Researcher: The target is the cell shape determination protein CcmA from Arenimonas.

Target sequence: MLGSKKNKLSANGTDRIETLIGPQVVIRGDLQFSGGLYIEGKVYGKVIAGEGADSLLTLAPGGLIEGAIQAPKAVISGQLLGDLHSSERVELTETARIQGNVHYRLLEITAGAAVSGQLIHDQAV

Starting minibinder: NEEEEDYSEEEMIEALKKREVEKIEVYELRKTEKGFRFILRDENGEEHFLIFKGSFEEFLKFFQ

Computed backbone of the complex, before any changes:
Amino acid sequence: MLGSKKNKLSANGTDRIETLIGPQVVIRGDLQFSGGLYIEGKVYGKVIAGEGADSLLTLAPGGLIEGAIQAPKAVISGQLLGDLHSSERVELTETARIQGNVHYRLLEITAGAAVSGQLIHDQAV
Amino acid sequence: NEEEEDYSEEEMIEALKKREVEKIEVYELRKTEKGFRFILRDENGEEHFLIFKGSFEEFLKFFQ
Repeated sequence: MLGSKKNKLSANGTDRIETLIGPQVVIRGDLQFSGGLYIEGKVYGKVIAGEGADSLLTLAPGGLIEGAIQAPKAVISGQLLGDLHSSERVELTETARIQGNVHYRLLEITAGAAVSGQLIHDQAV
Repeated sequence: NEEEEDYSEEEMIEALKKREVEKIEVYELRKTEKGFRFILRDENGEEHFLIFKGSFEEFLKFFQ
């Protein structure tokens, strides 16, 4: 039972974590999730939210995704090598590093973040 | 002189348009307590929102 406070995960008043991928975990392959997913480790594949759930992907500082993210809501504090597709909300914190395009409806950026690709409001079909 | 005291909307709009793939119209640009908020409208009238938390100089660095 952890006694520490988890307030640093709060981005939009939704700070639930149903799934935690710890910093020493390495996943090779695609990951499908629902609800809150917090990634501290490395994923080499696509991270895709399932339908119908109020899903949020949080990529922690030091976390890495090499592939793609497809989720309604995302908070990026780590590194993404690939494209981000969001249908609702993207938040890039000051440590975010994205090498790829960001497809967004609402995009919040904190100074310090970096994106090397384009910002795209329309979603690919 | 006024550019140094305040932010330049013209420079911000130009920088933003260089990073957007589609032709956009900046419908609203507002200075906020923590930075800047944009309402963008595409050719089809679809709106999307961009919120930047930071200074004018930091905005230009991000969009360069």

Modeller: All structures here are computed rather than measured, so every effect on binding is a prediction.

Researcher: The first candidate changes the binder's K to L at position 53 and F to Y at position 63. What happens to binding?

Modeller: It likely goes down. K53, in strand 3, forms a salt bridge with the target's E108. Leucine keeps the packing and backbone hydrogen bonds but has no charge to pair with glutamate. Y63, in helix 2, still rests on the target's L119. The lost bridge is a plausible cause, though the two substitutions can't be separated.

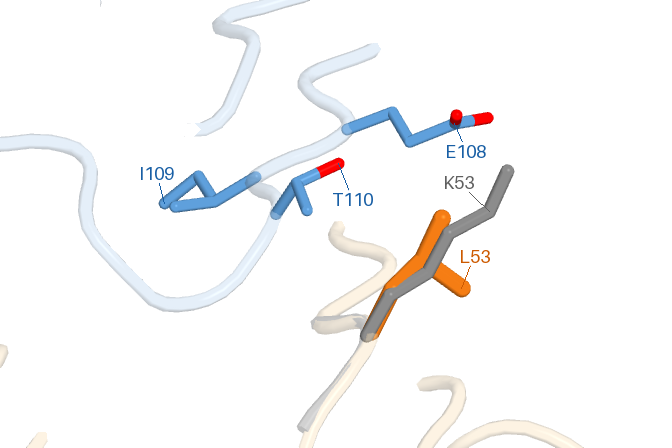
K to L at position 53 beside target E108, I109 and T110, with the old side chain gray, the new one orange and the target blue. Here and below, any dashes link polar atoms that lie close in one sampled model; the text follows the consensus of the predictions, so the two can differ.

Researcher: Would skipping L to A at position 50 mean missing a better binder?

Modeller: No, predicted binding falls sharply. L50, in strand 3, only grazes the target's Y104, L107 and L119, yet with alanine the binder has no reliable placement. Such light contacts hardly explain that. Leucine's bulk may support the strand that pairs with the target.

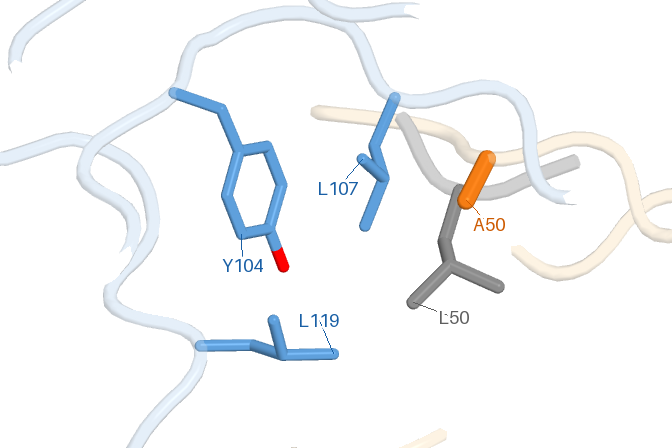
L to A at position 50, with target Y104, L107 and L119.

Researcher: Is F to I at position 62 neutral for binding?

Modeller: No, it's predicted to be very detrimental. F62, in helix 2, lies against the target's I109, A113, A114 and V115. Isoleucine keeps only the first two packing contacts and adds a backbone hydrogen bond with V115. Elsewhere, the binder's R19 loses its bond to V115, and new contacts such as a salt bridge from E46 to the target's R105 don't compensate. A branched side chain probably covers this patch less well than a flat ring.

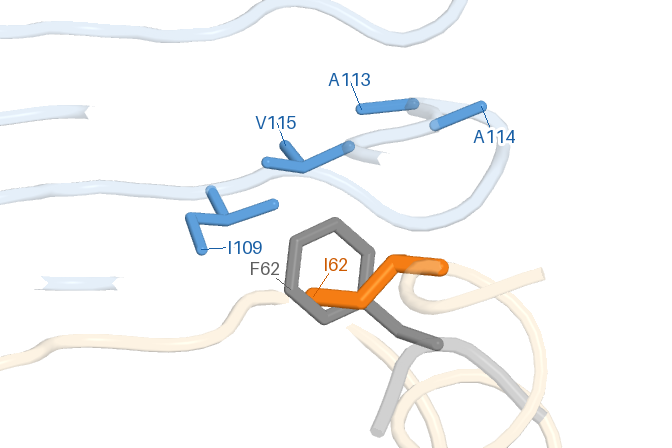
F to I at position 62, with target I109, A113, A114 and V115.

Researcher: Claim: E to T at position 22 with F to Y at position 62 beats the incumbent. Agree or disagree?

Modeller: Disagree; it's expected to bind far worse, and its pose is uncertain. The binder's E22, in a loop, only brushes the target's H121, while F62 covers a nonpolar patch. That makes tyrosine's hydroxyl the likelier problem, but this pair doesn't isolate it.

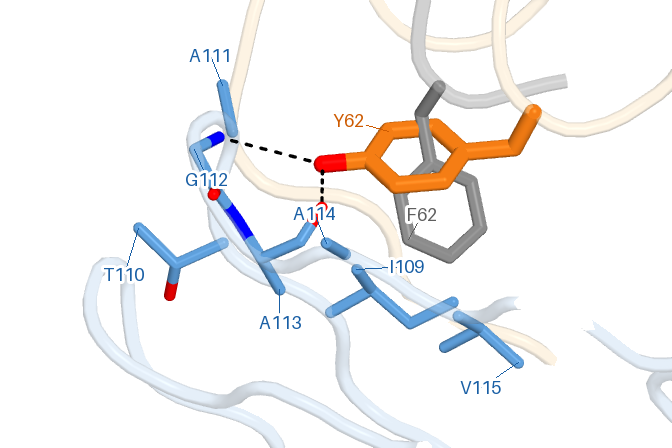
F to Y at position 62, with target I109 through V115.

Researcher: Does R to V at position 19 reduce affinity?

Modeller: Yes, predicted affinity drops steeply, and no dependable complex emerges. From helix 1, R19 hydrogen-bonds to the backbone of the target's V115 and G117, while its own backbone pairs with L119. Valine has neither arginine's reach nor its side-chain donors, so it presumably can't hold that target loop.

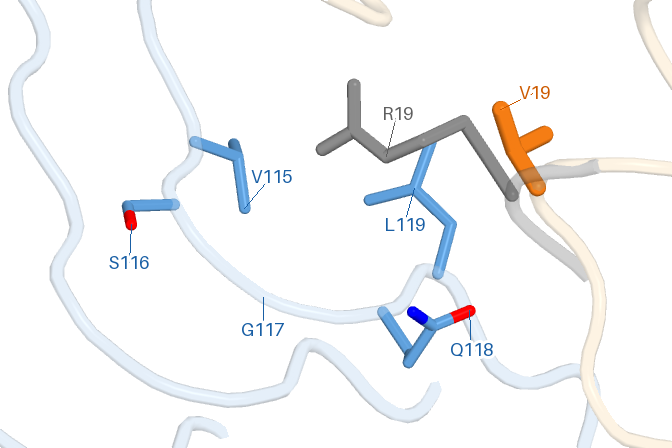
R to V at position 19, with target V115 through L119.

Researcher: True or false: E to R at position 22 with E to Q at position 46 binds about as well as the incumbent.

Modeller: False; modelled binding is much worse, with no settled pose. The loop's E22 and strand 3's E46 each make only glancing contact with the target's H121, which explains little. Reversing one negative charge and removing another might upset the local electrostatics.

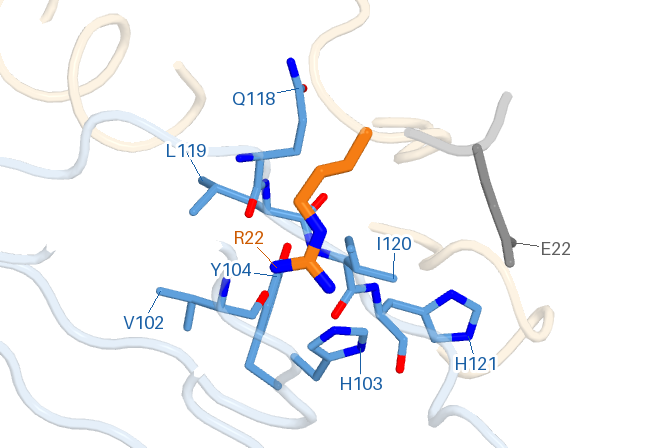
E to R at position 22, laid onto the earlier design's pose, near target Y104, L119 and H121.

Researcher: How does binding respond to E to M at position 20?

Modeller: It likely stays put. E20, in helix 1, hydrogen-bonds to the target's Y104 and presses against Y104 and L119. Methionine keeps the packing without the bond, while the binder's L50 gains contact with the target's L107 and I109, and E22 with H121. The bond seems replaceable, but a tie leaves the incumbent in place.

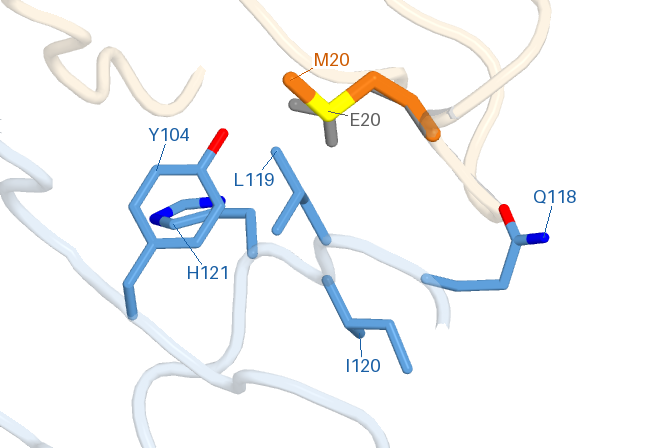
E to M at position 20, near target Y104, L119 and H121.

Researcher: If I pass over F to Y at position 62 on its own, do I miss a better binder?

Modeller: No, predicted binding declines severely, and the binder can't be placed with confidence. One added hydroxyl is enough, so the earlier pair could have lost without any help from threonine 22. The snug, nonpolar site by the target's I109 and V115 may offer neither room nor a partner for it.

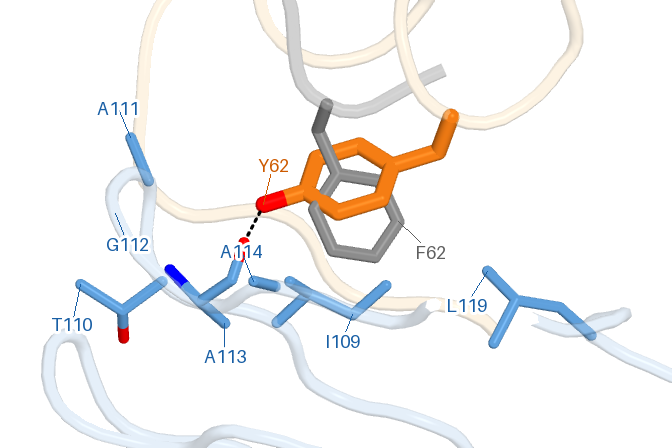
F to Y at position 62, with target I109 through A114 and L119.

Researcher: Is E to T at position 46 with F to S at position 62 a neutral change?

Modeller: No, it's computed to be highly detrimental, leaving no trustworthy pose. The binder's E46 has little target contact to lose, whereas small, polar serine can't replace the ring spanning the target's I109 and A113 to V115. That fits the other results at 62, though threonine may contribute.

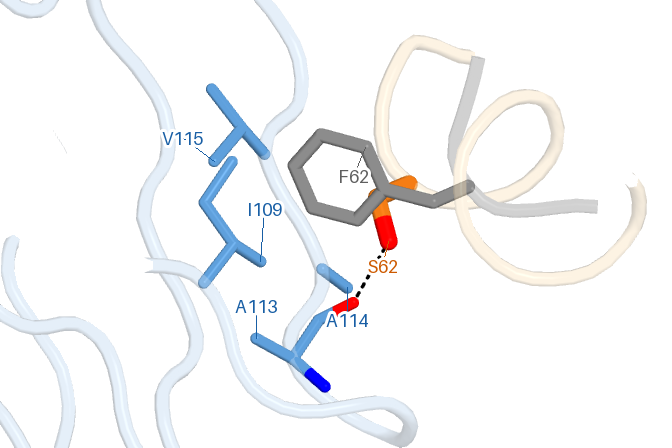
F to S at position 62, with target I109, A113, A114 and V115.

Researcher: Suppose I say D to I at position 42 with F to I at position 49 improves on the incumbent. Do you agree?

Modeller: No, it's predicted to bind far worse, without a clear docking position. D42, in strand 2, hydrogen-bonds to the target's H121, which isoleucine's side chain can't do. F49, in strand 3, lies on the target's L106 and pairs its backbone with R105 and L107. Isoleucine suits strands but lacks the ring's broad face. Either substitution could be responsible.

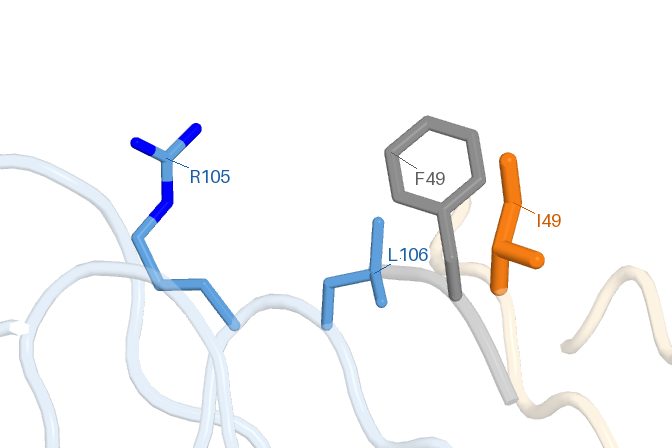
F to I at position 49, with target R105 and L106.

Researcher: Does R to L at position 19 with V to L at position 21 lower affinity?

Modeller: Yes, predicted affinity decreases greatly. The binder's L19 touches the target's L119, but the hydrogen bonds to V115, G117 and L119 are gone. In the adjoining loop, V21 sits against the target's Q118 and I120, whereas L21 only skims Q118. Both positions lose contacts, and the result at 19 echoes valine's: a nonpolar side chain seems a poor match for exposed backbone.

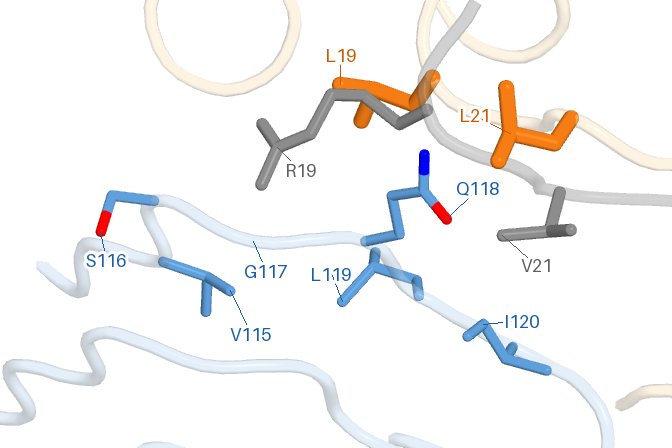
R to L at position 19 and V to L at position 21, with target V115 through I120.

Researcher: Claim: E to S at position 20 and the incumbent bind about equally. True or false?

Modeller: False; the candidate is predicted to bind better and becomes the incumbent. Serine gives up glutamate's bond to the target's Y104 and its packing on Y104 and L119, but hydrogen-bonds to the L119 backbone. A short polar side chain may secure that strand edge without the cost of holding a charge beside leucine. Removing the charge can't be the whole story, since methionine only ties.

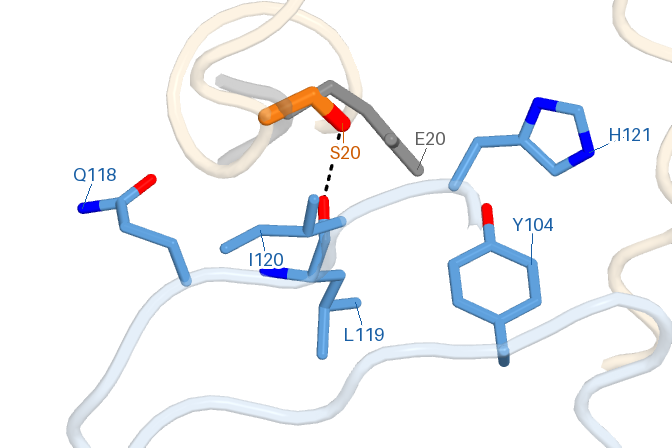
E to S at position 20, with target Y104 and Q118 through H121.

Researcher: With S20 carried forward, what do K to H at position 18 and F to L at position 62 do to binding?

Modeller: It likely goes far down, and the pose becomes unreliable. K18, in helix 1, is only just within reach of the target's Q118. Leucine at 62 stays hydrophobic but lacks the flat ring, again suggesting that shape matters there, although histidine's share is unknown.

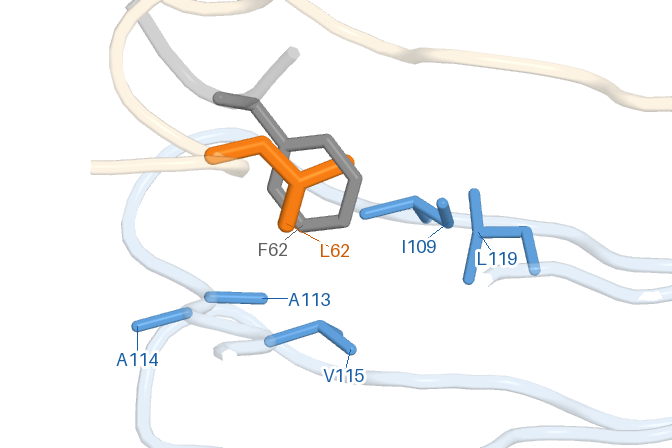
F to L at position 62, with target I109, A113, A114, V115 and L119.

Researcher: Would leaving out R to H at position 19 with L to A at position 40 cost me a better binder?

Modeller: No, binding is expected to weaken greatly. The binder's H19 keeps the backbone pairing with the target's L119 but loses the bonds to V115 and G117, probably because histidine is too short. Alanine in strand 2 loses L40's faint contact with the target's Y104 and may also loosen the binder's core.

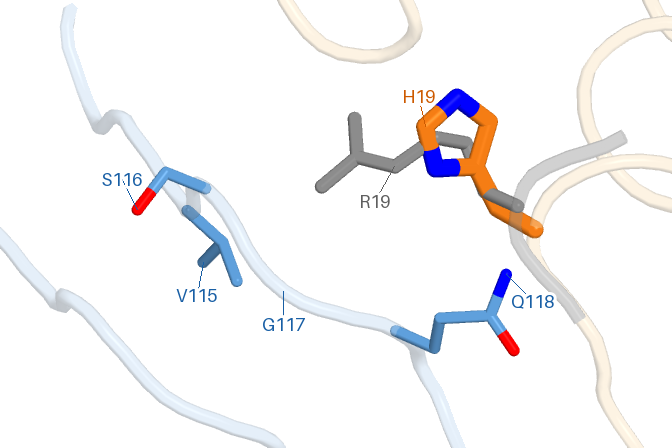
R to H at position 19, with target V115 through Q118.

Researcher: Is F to Y at both positions 52 and 63 neutral?

Modeller: No, the predicted effect is strongly harmful. Y52, in strand 3, still meets the target's I109 and A111, and Y63 still meets L119. The binder's H48 loses contact with the target's R105 while E46 gains a salt bridge to it, so the contacts don't account for so large a drop. Burying hydroxyls among nonpolar groups may be the cost.

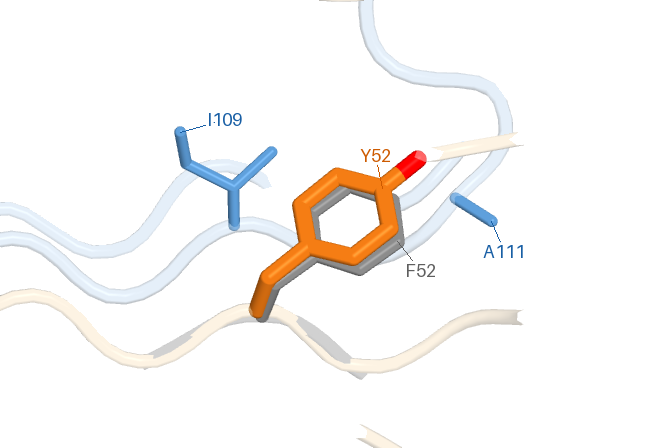
F to Y at position 52, with target I109 and A111.

Researcher: Agree or disagree: H to N at position 48 with F to Y at position 52 makes a better binder than the incumbent.

Modeller: Disagree; it's modelled as binding much worse. H48, in strand 3, nestles against the target's Y104, R105 and H121 and hydrogen-bonds to H121. Asparagine bonds to both R105 and H121 but loses Y104, and the binder's D42 loses its bond to H121. Y52 keeps its contacts, yet it appears in both of these weaker pairs, so the missing histidine ring can't take sole blame.

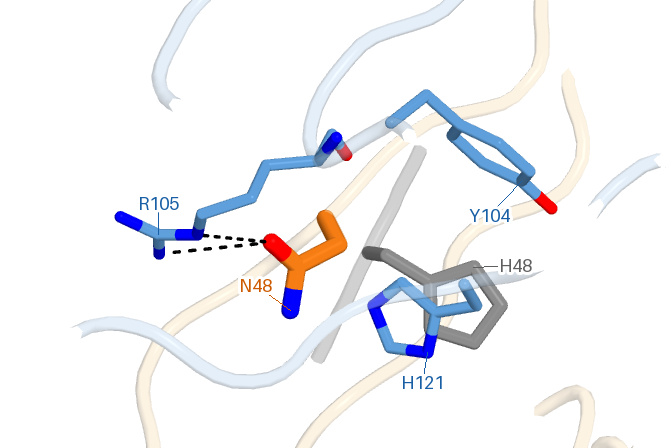
H to N at position 48, with target Y104, R105 and H121.

Researcher: Does affinity fall with E to L at position 22 and F to M at position 52?

Modeller: Yes, predicted affinity falls a long way, with no convincing pose. In this incumbent, E22 rests against the target's H121 and hydrogen-bonds to its backbone, a bond leucine's side chain can't make. Flexible methionine may also fit the target's I109 and A111 less firmly than a rigid ring. Their separate effects are unknown.

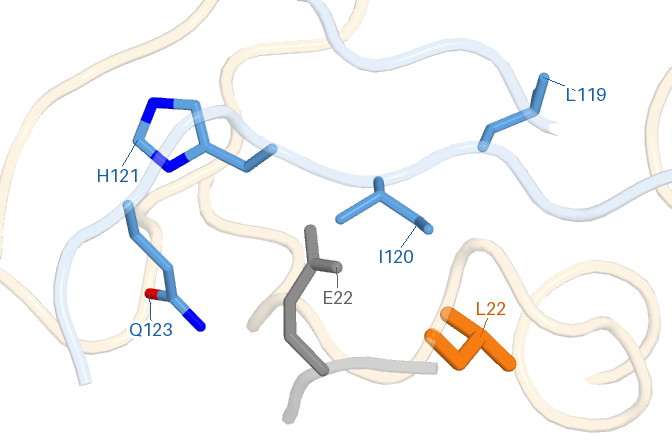
E to L at position 22, laid onto the earlier design's pose, with target L119, I120, H121 and Q123.

Researcher: True or false: S to Y at position 20 with V to Q at position 21 binds about the same as the incumbent.

Modeller: False; it's predicted to bind better, and both substitutions are kept. Tyrosine trades serine's bond to the target's L119 backbone for a hydrogen bond to Y104 and packing on Y104 and L119. The binder's Q21 only grazes Q118, giving up valine's packing there and on I120. R19 now leans on L119 instead of pairing with its backbone, and L50 gains contact with the target's L107. A ring offering both nonpolar surface and a hydroxyl plausibly suits this site, but neither substitution is isolated.

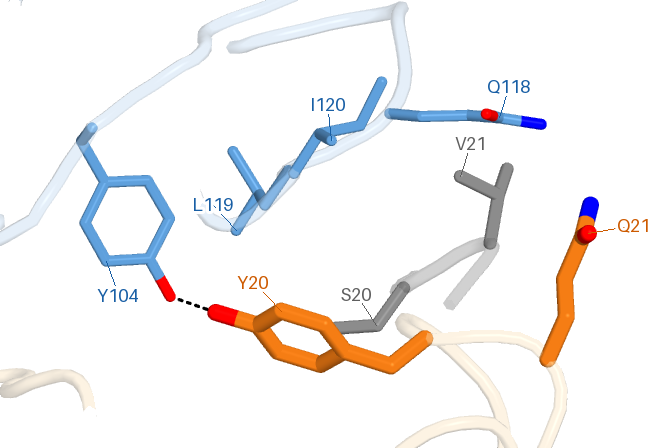
S to Y at position 20 and V to Q at position 21, with target Y104, Q118, L119 and I120.

Researcher: Which design is best overall?

Modeller: That last candidate, which has a confidently modelled interface and is predicted to bind better than the start. Its net substitutions are E to Y at position 20 and V to Q at position 21.

Final sequence: NEEEEDYSEEEMIEALKKRYQEKIEVYELRKTEKGFRFILRDENGEEHFLIFKGSFEEFLKFFQ

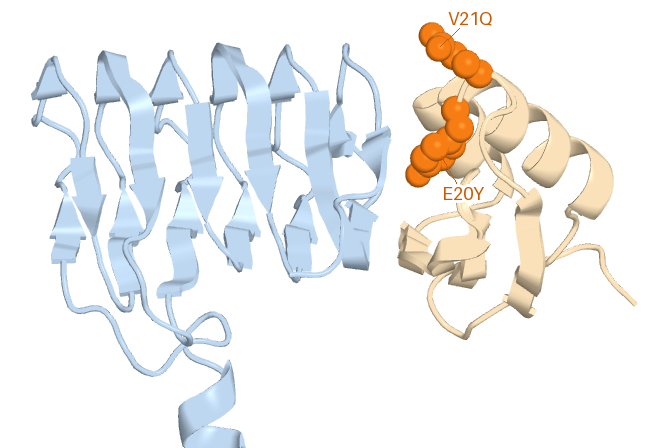
The final complex, with the target pale blue, the binder pale orange and side chains that differ from the start as orange spheres.

Researcher: What does this target want from a binder?

Modeller: The predictions favor a strand whose backbone, at binder positions 49, 51 and 53, pairs with the target's R105, L107, I109 and A111. Around it, they favor phenylalanine at 62 against I109 and A113 to V115, leucine at 50 by L107 and I109, and arginine at 19 reaching the backbone of V115 and G117. Single substitutions support each of those three.

With evidence only from paired substitutions, they also favor keeping the binder's F49, F52 and F63 on nonpolar surfaces, K53 opposite the target's E108, and E22, D42 and H48 near its H121. Position 20 is the adaptable one: serine improves predicted binding, and tyrosine, alongside Q21, improves it further.

They argue against shrinking L50, putting shorter or nonpolar side chains at 19, and replacing the interface phenylalanines, even with tyrosine.